The target is a DUF2283 domain-containing protein from Euryarchaeota.

Target sequence: MEISYDPKYDVMYIKFSDAKIVDTVEVDEGIIIDYGEHGEIVGIEIINASVRIKPKPLSEITIKIEEQAAP

Starting antibody Fv, numbered sequentially along each chain: VH: EVQLVESGGGLVQPGRSLRLSCTASGFTFSDHNIDWVRQAPGKGLEWVAEINPNSGDGHTEYAESVKGRFTISRDDSKSIVYLQMNSLRTEDTALYYCTRLYIRLKGGVLIVYLDVWGKGTTVTVSS VL: DIQMTQSPSSVSASVGDRVTITCRASQSIDDDLNWYQQKPGKAPKLLIYKADNLQSGVPSRFSGSGSGTDFTLTISSLQPEDFASYFCQQLYGDVATFGGGTKVEME

The two are predicted to dock like this:
Amino acid sequence: MEISYDPKYDVMYIKFSDAKIVDTVEVDEGIIIDYGEHGEIVGIEIINASVRIKPKPLSEITIKIEEQAAP
Amino acid sequence: EVQLVESGGGLVQPGRSLRLSCTASGFTFSDHNIDWVRQAPGKGLEWVAEINPNSGDGHTEYAESVKGRFTISRDDSKSIVYLQMNSLRTEDTALYYCTRLYIRLKGGVLIVYLDVWGKGTTVTVSS
Amino acid sequence: DIQMTQSPSSVSASVGDRVTITCRASQSIDDDLNWYQQKPGKAPKLLIYKADNLQSGVPSRFSGSGSGTDFTLTISSLQPEDFASYFCQQLYGDVATFGGGTKVEME
């Protein structure tokens, strides 16, 4: 998973795979989902991202993986 | 229908001021960058100014030829972009287009172009 | 600021001709270059974005190529509706700039 942010244009992309994008759907204002051939989510695009991710623009990202039961 | 409509052009003398307006409809105006592009008679296109969304940093950029004389601004409640043109010169004579910047980051690749154009408003600066 | 040198300034051509237009940037702009078509009395229309991506609804006879500083727009077989002016634009820098334009006119 890769997160890209362009500060000039204030757009963010969350990339889940390198699959070919075959469909793109705006699911809410400024939130766009890119889909692959099998309906999987390839990525999520967020325009005007600093407002939609209020109030803290991209100064800090914490990834918390919750503990799971051992297999 | 996505539209941009320019107004406020006219004939003015050098050294005077003029304010152009661009009224937007058919899209979420507050989320979009808006640019002014001009075209002198029989000449090519010249980018003039750009304004970011107020919800972003509200940043403005200007071509060197107009910096210090022109001011771009926006009123999101009215869906209007303005271009205040001060200290006008004969070389500012042009058709002024208002245009919307298309911005996407598809698959992590930045894509930017001017996708919606108005019909333009004519500014003539002469003695 | 990034200067865009577009050539030729005009082309006289006939229907069916292959037309090539070039733009050169004063510094590398990666592939951040667009091509627009403008017909007389009309606003410009996007043809190609990011150097070589054809906009939806644009005929496949139009193609773009290049990266870095040298870019080309090609019309493989000119049609009557292609007589127009063409402009490149870079958006790599903070200040966007257009090339000087190329007028494609009937011979």

All structures and outcomes here are computed predictions, untested by experiment.

## Variant 1

Following heavy-chain p.Asn33Phe and p.Lys106Arg, how does predicted binding compare with that of the parent, the starting design?

Result: It is predicted to be better, and this variant becomes the parent. Phe33 rests its ring against target Tyr9, which asparagine only grazes. Arg106 forms salt bridges with target Asp34 and Glu45, where lysine makes little contact. Either mutation, or both, could explain the gain.

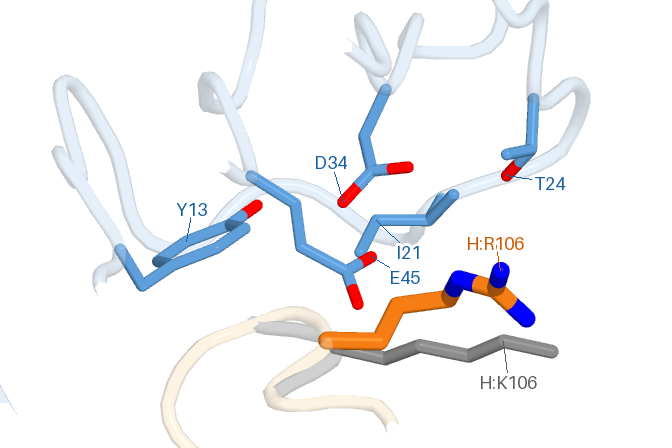
Heavy-chain p.Lys106Arg, with the old side chain gray, the new one orange, and target residues including Asp34 and Glu45 blue. Each close-up shows one of several predicted models, with close polar atoms joined by dashes; only those that persist from model to model count as bonds in the text.

## Variant 2

Is the heavy-chain p.Arg104Tyr variant predicted to be a stronger binder?

Result: No, it is predicted to be weaker, so the parent stays. Arg104, in CDR-H3, lies against target Ile32 and pairs with Glu45. Tyrosine hydrogen-bonds to target Asp34 but cannot offset the charge of Glu45, and heavy-chain Arg106 loses both salt bridges. This acidic patch probably prefers a cation.

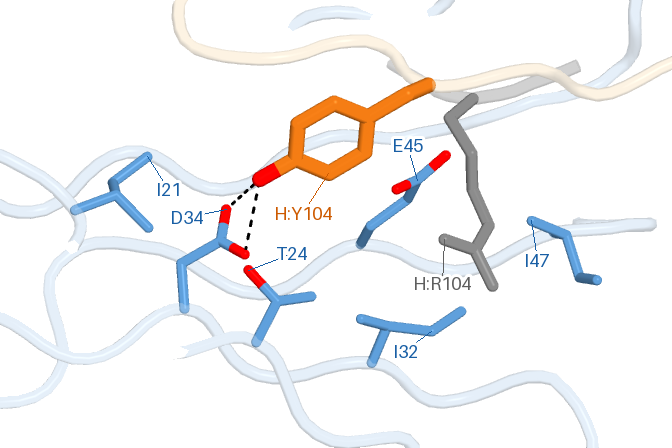
Heavy-chain p.Arg104Tyr with target Ile32, Asp34 and Glu45.

## Variant 3

Is predicted binding preserved, improved, or reduced following heavy-chain p.Gly108Glu?

Result: Reduced in the prediction, and the mutation is dropped. Glutamate gains a salt bridge to target Lys15 but sits near the like-charged Glu2, and heavy-chain Gly107 loses its backbone hydrogen bond to target Tyr13. Adding a side chain here may disturb the loop's fit.

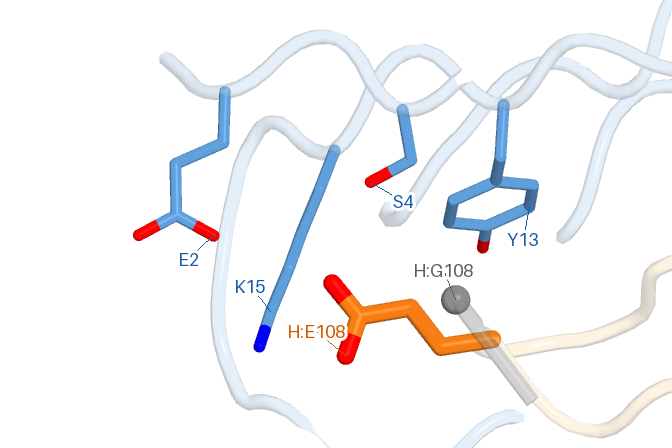
Heavy-chain p.Gly108Glu with target Glu2, Tyr13 and Lys15.

## Variant 4

Which label fits heavy-chain p.Arg104Tyr with p.Gly107Asn: beneficial, detrimental, or neutral?

Result: Detrimental, as modelled, and neither is kept. Tyr104 again hydrogen-bonds to target Asp34, while the salt bridges from heavy-chain positions 104 and 106 vanish. Asn107 touches target Lys15 but lacks glycine's backbone bond to Tyr13. The new contacts apparently fail to compensate.

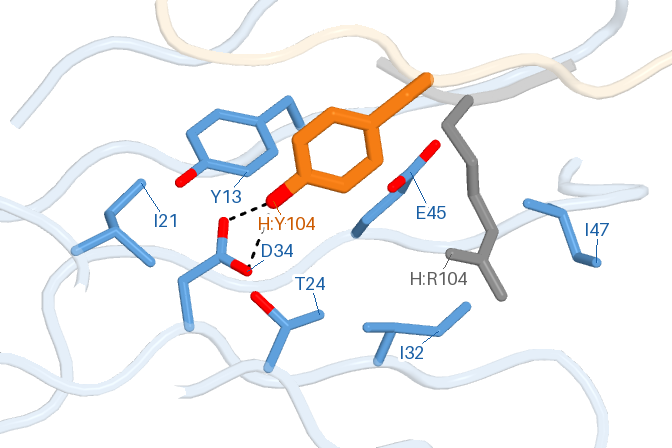
Heavy-chain p.Arg104Tyr with target Tyr13, Asp34 and Glu45.

## Variant 5

Would heavy-chain p.Gly107Asn alone hurt the binder's modelled grip?

Result: Yes, binding is expected to weaken, so glycine stays. Asparagine hydrogen-bonds to target Tyr13 in place of glycine's backbone bond, and heavy-chain Arg106 no longer nestles against target Asp34. Glycine may allow a backbone shape that larger residues adopt less easily.

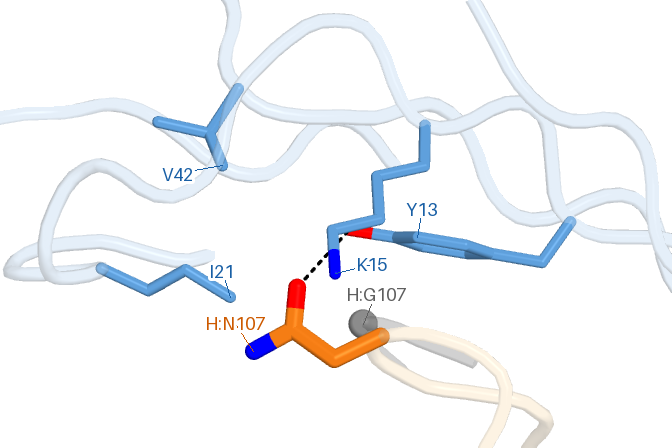
Heavy-chain p.Gly107Asn with target Tyr13 and Lys15.

## Variant 6

Following heavy-chain p.Ser55Leu and p.Gly108Tyr, how does the binder compare with the parent?

Result: It is predicted to bind worse and is set aside. Leu55 gains contact with target Val51 and a backbone bond to Lys56, while Tyr108 reaches target Glu2, Ser4 and Lys15. However, heavy-chain Leu105, Arg106 and Leu110 each lose a contact, suggesting that CDR-H3 sits less well. Neither mutation can be blamed individually.

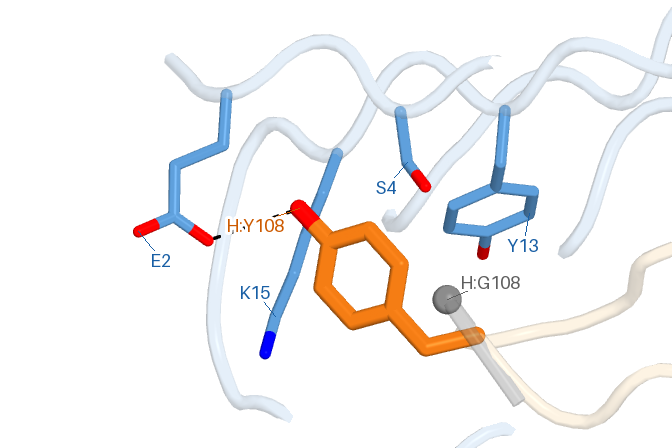
Heavy-chain p.Gly108Tyr with target Glu2, Ser4 and Lys15.

## Variant 7

Is the heavy-chain p.Thr28Val variant expected to bind more strongly?

Result: No, predicted binding is about the same, and threonine remains. Valine, similar in shape but nonpolar, makes fuller contact with target Glu29. Other contacts are unchanged, so this extra packing seems to matter little.

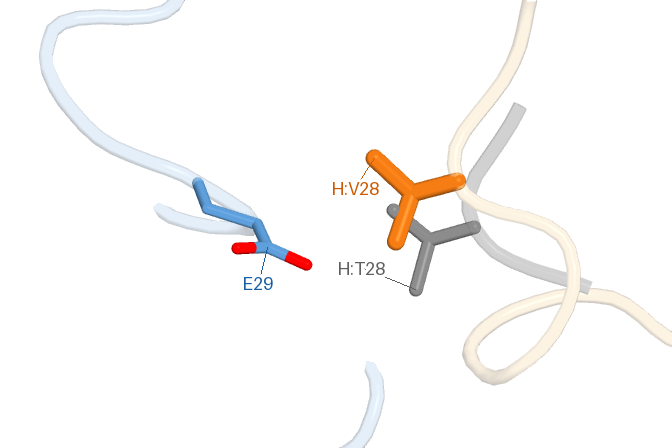
Heavy-chain p.Thr28Val with target Glu29.

## Variant 8

Does heavy-chain p.Arg104His preserve, improve, or reduce computed binding?

Result: Computed binding is reduced, and arginine stays. Histidine still touches target Ile32, but its link to Glu45 is a hydrogen bond instead of a salt bridge. Heavy-chain Arg106 also loses its hold on target Asp34. Shorter and mostly uncharged, histidine is probably a poor match for these acids.

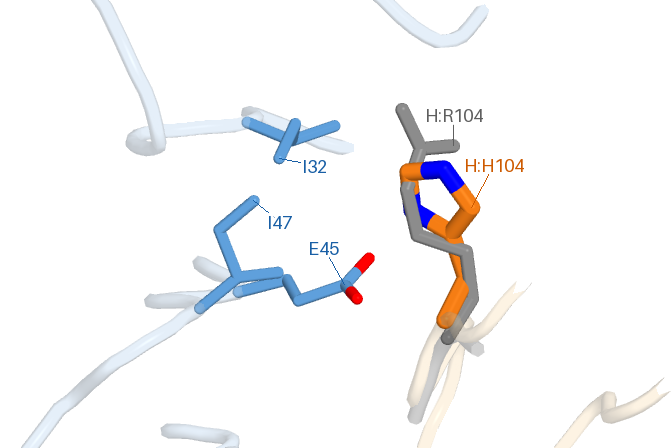
Heavy-chain p.Arg104His with target Ile32, Glu45 and Ile47.

## Variant 9

Is heavy-chain p.Arg104Leu with p.Val112Pro beneficial, detrimental, or neutral?

Result: Strongly detrimental in the prediction, and both are discarded. The variant cannot be placed reliably on the target, so its contacts are unknown. Leucine cannot reproduce arginine's salt bridge to target Glu45, and proline might distort the loop where valine meets target Tyr9.

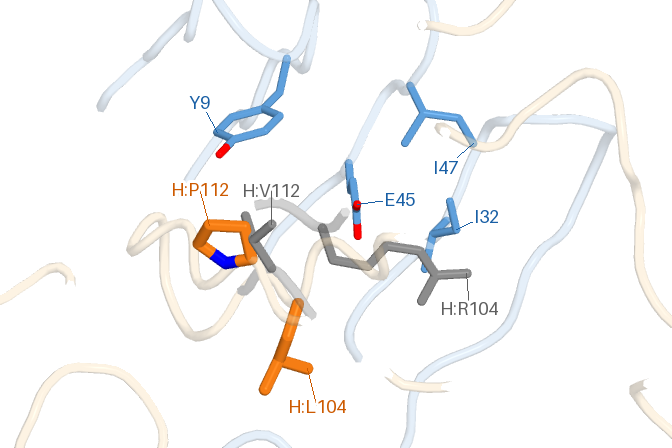
Heavy-chain p.Arg104Leu and p.Val112Pro with target Tyr9, Ile32 and Glu45.

## Variant 10

Would heavy-chain p.Asp31Asn with light-chain p.Ala96Lys loosen the predicted hold on the target?

Result: No, predicted binding improves, making this the new parent. Asn31 removes a negative charge near target Glu29 and adds a backbone bond to Asn48. Lys96 hydrogen-bonds to target Tyr9, despite nearing the positive Lys8, whereas alanine has no lasting contact. Together these changes appear to outweigh the loss of both heavy-chain Arg106 salt bridges.

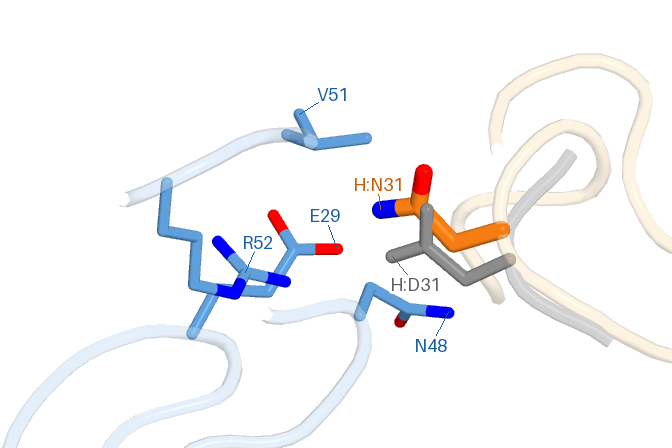
Heavy-chain p.Asp31Asn with target Glu29, Asn48 and Arg52.

## Variant 11

After heavy-chain p.Gly107Tyr, how does modelled binding compare with the parent's?

Result: It is predicted to be worse, and the parent stands. Tyrosine contacts target Lys15, Ile21 and Val42 and hydrogen-bonds to the backbone of Ala19. Yet the backbone bond to target Tyr13 disappears again, suggesting that glycine's fit is worth more than added surface.

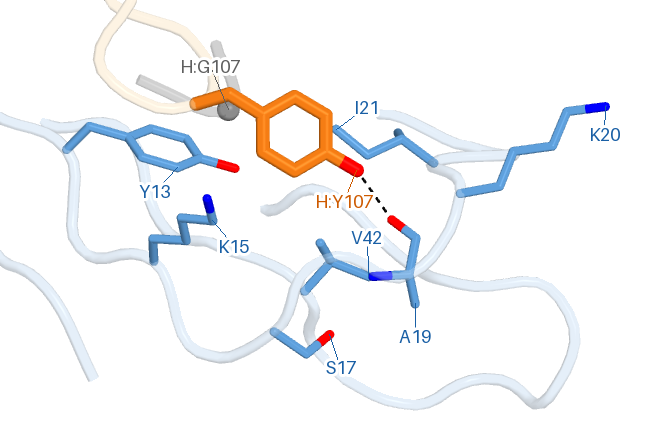
Heavy-chain p.Gly107Tyr with target Tyr13, Lys15, Ala19 and Ile21.

## Variant 12

Do heavy-chain p.Phe33Pro and p.Gly107His make a stronger predicted binder?

Result: No, the variant is computed to be weaker and is dropped. Pro33 still meets target Tyr9, but heavy-chain Leu101 no longer does. His107 leans on target Tyr13 and Lys15 without glycine's backbone bond. This fits the earlier results at 107, although losing the phenylalanine ring may also contribute.

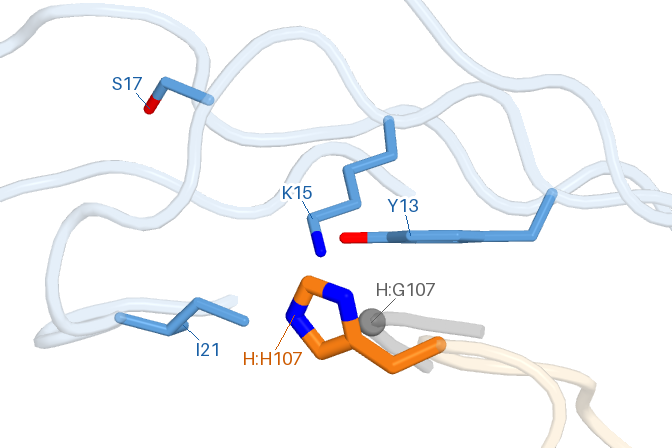
Heavy-chain p.Gly107His with target Tyr13 and Lys15.

## Variant 13

Is expected binding preserved, improved, or reduced following heavy-chain p.Leu105Lys?

Result: Improved, as modelled, and this variant becomes the parent. Lysine keeps leucine's contacts with target Ser4, Val11, Met12 and Tyr13, plausibly through its long hydrocarbon stem, along with the backbone bond to Glu45. Heavy-chain Gly107 gains a backbone bond to target Asp34, which may help. Lysine's own contacts do not explain the gain.

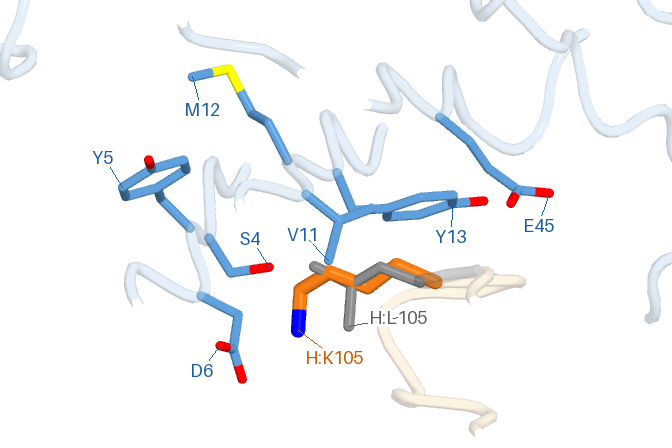
Heavy-chain p.Leu105Lys with target Ser4, Val11, Met12, Tyr13 and Glu45.

## Variant 14

Would you call heavy-chain p.Arg106Trp with p.Gly108Ile beneficial, detrimental, or neutral?

Result: Detrimental by a large predicted margin, so neither is kept. Trp106 settles against target Tyr13 and Ile21, which arginine only brushes, while Ile108 finds little to touch. Heavy-chain Asn31 loses its contacts with target Asn48, and heavy-chain Ile103 leaves target Val11. The combined bulk may shift the wider interface.

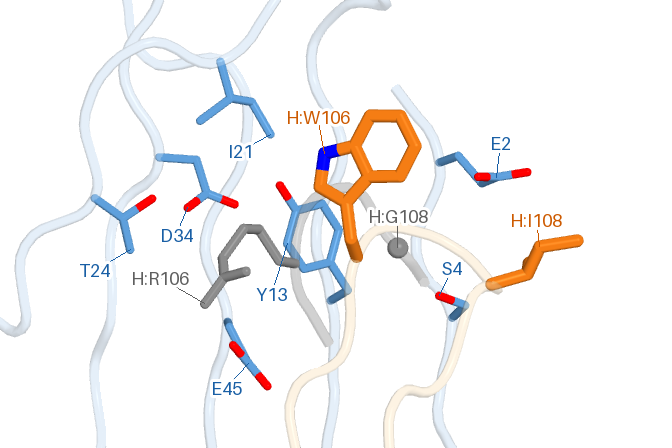
Heavy-chain p.Arg106Trp and p.Gly108Ile with target Glu2, Ser4, Tyr13 and Ile21.

## Variant 15

Would heavy-chain p.Asn31Gly with p.Ile34Met hurt the predicted grip?

Result: No, binding is expected to hold steady, and the parent is retained. Gly31 gives up packing against target Asn48 but keeps the backbone bond, suggesting that the side chain is dispensable. Neither residue at heavy-chain position 34 engages the target consistently.

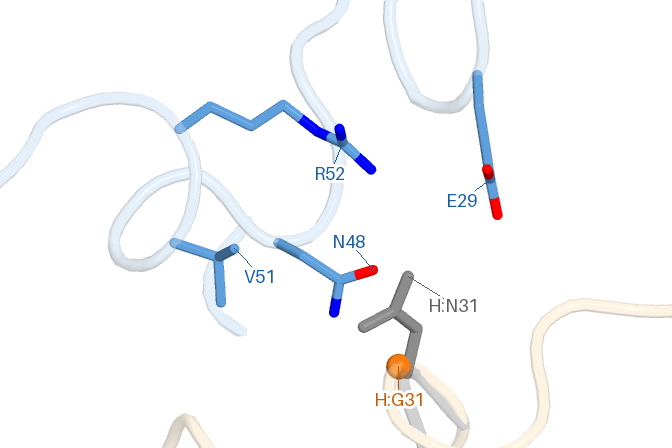
Heavy-chain p.Asn31Gly with target Glu29 and Asn48.

## Variant 16

Following light-chain p.Asp94Ser, how does the binder compare with the parent?

Result: It is predicted to bind comparably, and aspartate stays. Serine gives up the salt bridge to target Lys8 and scarcely reaches it. That bridge may add little, perhaps because water stabilizes the separated charges about as well.

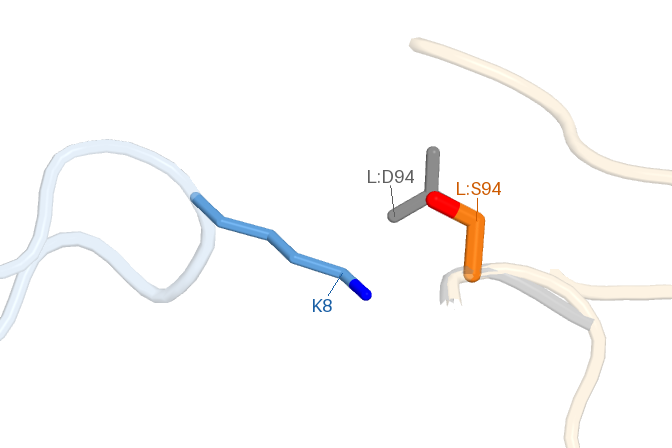
Light-chain p.Asp94Ser with target Lys8.

## The resulting design

Variant 13 is the best overall, carrying heavy-chain p.Asp31Asn, p.Asn33Phe, p.Leu105Lys and p.Lys106Arg with light-chain p.Ala96Lys. It is predicted to bind far better than the starting design, with moderate confidence in the modelled interface.

Final sequence: VH: EVQLVESGGGLVQPGRSLRLSCTASGFTFSNHFIDWVRQAPGKGLEWVAEINPNSGDGHTEYAESVKGRFTISRDDSKSIVYLQMNSLRTEDTALYYCTRLYIRKRGGVLIVYLDVWGKGTTVTVSS VL: DIQMTQSPSSVSASVGDRVTITCRASQSIDDDLNWYQQKPGKAPKLLIYKADNLQSGVPSRFSGSGSGTDFTLTISSLQPEDFASYFCQQLYGDVKTFGGGTKVEME

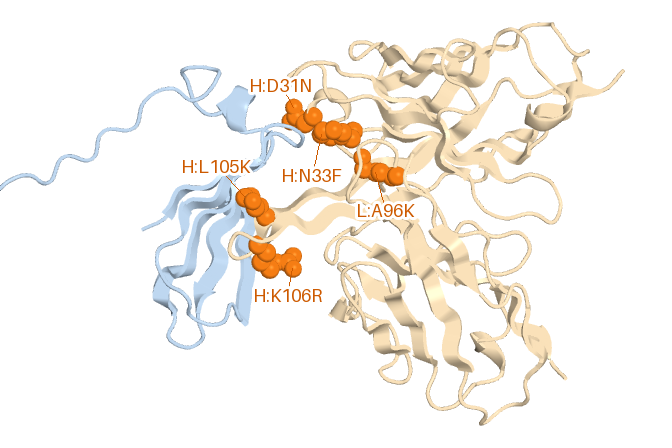
The final complex, target pale blue and binder pale orange, with side chains that differ from the start as orange spheres.

## What this target wants

In CDR-H3, the predictions favor arginine at heavy-chain 104, pairing with target Glu45 while resting on Ile32 and Ile47. At heavy-chain 105, they prefer lysine to leucine against target Val11, Met12 and Tyr13. They also favor glycine at heavy-chain 107, whose backbone bonds to target Tyr13 and Asp34, and at heavy-chain 108, although only glutamate is tried alone there.

Target Tyr9 is surrounded by nonpolar heavy-chain Phe33, Leu101, Ile103, Leu110 and Val112, with a hydrogen bond from light-chain Lys96. An uncharged residue at heavy-chain 31 appears to suit target Glu29 and Asn48. The gains involving binder positions 31, 33, 96 and 106 all come from paired mutations, so individual credit is uncertain.

The predictions argue against replacing heavy-chain Arg104 or enlarging either loop glycine, even when the new side chain makes more contacts.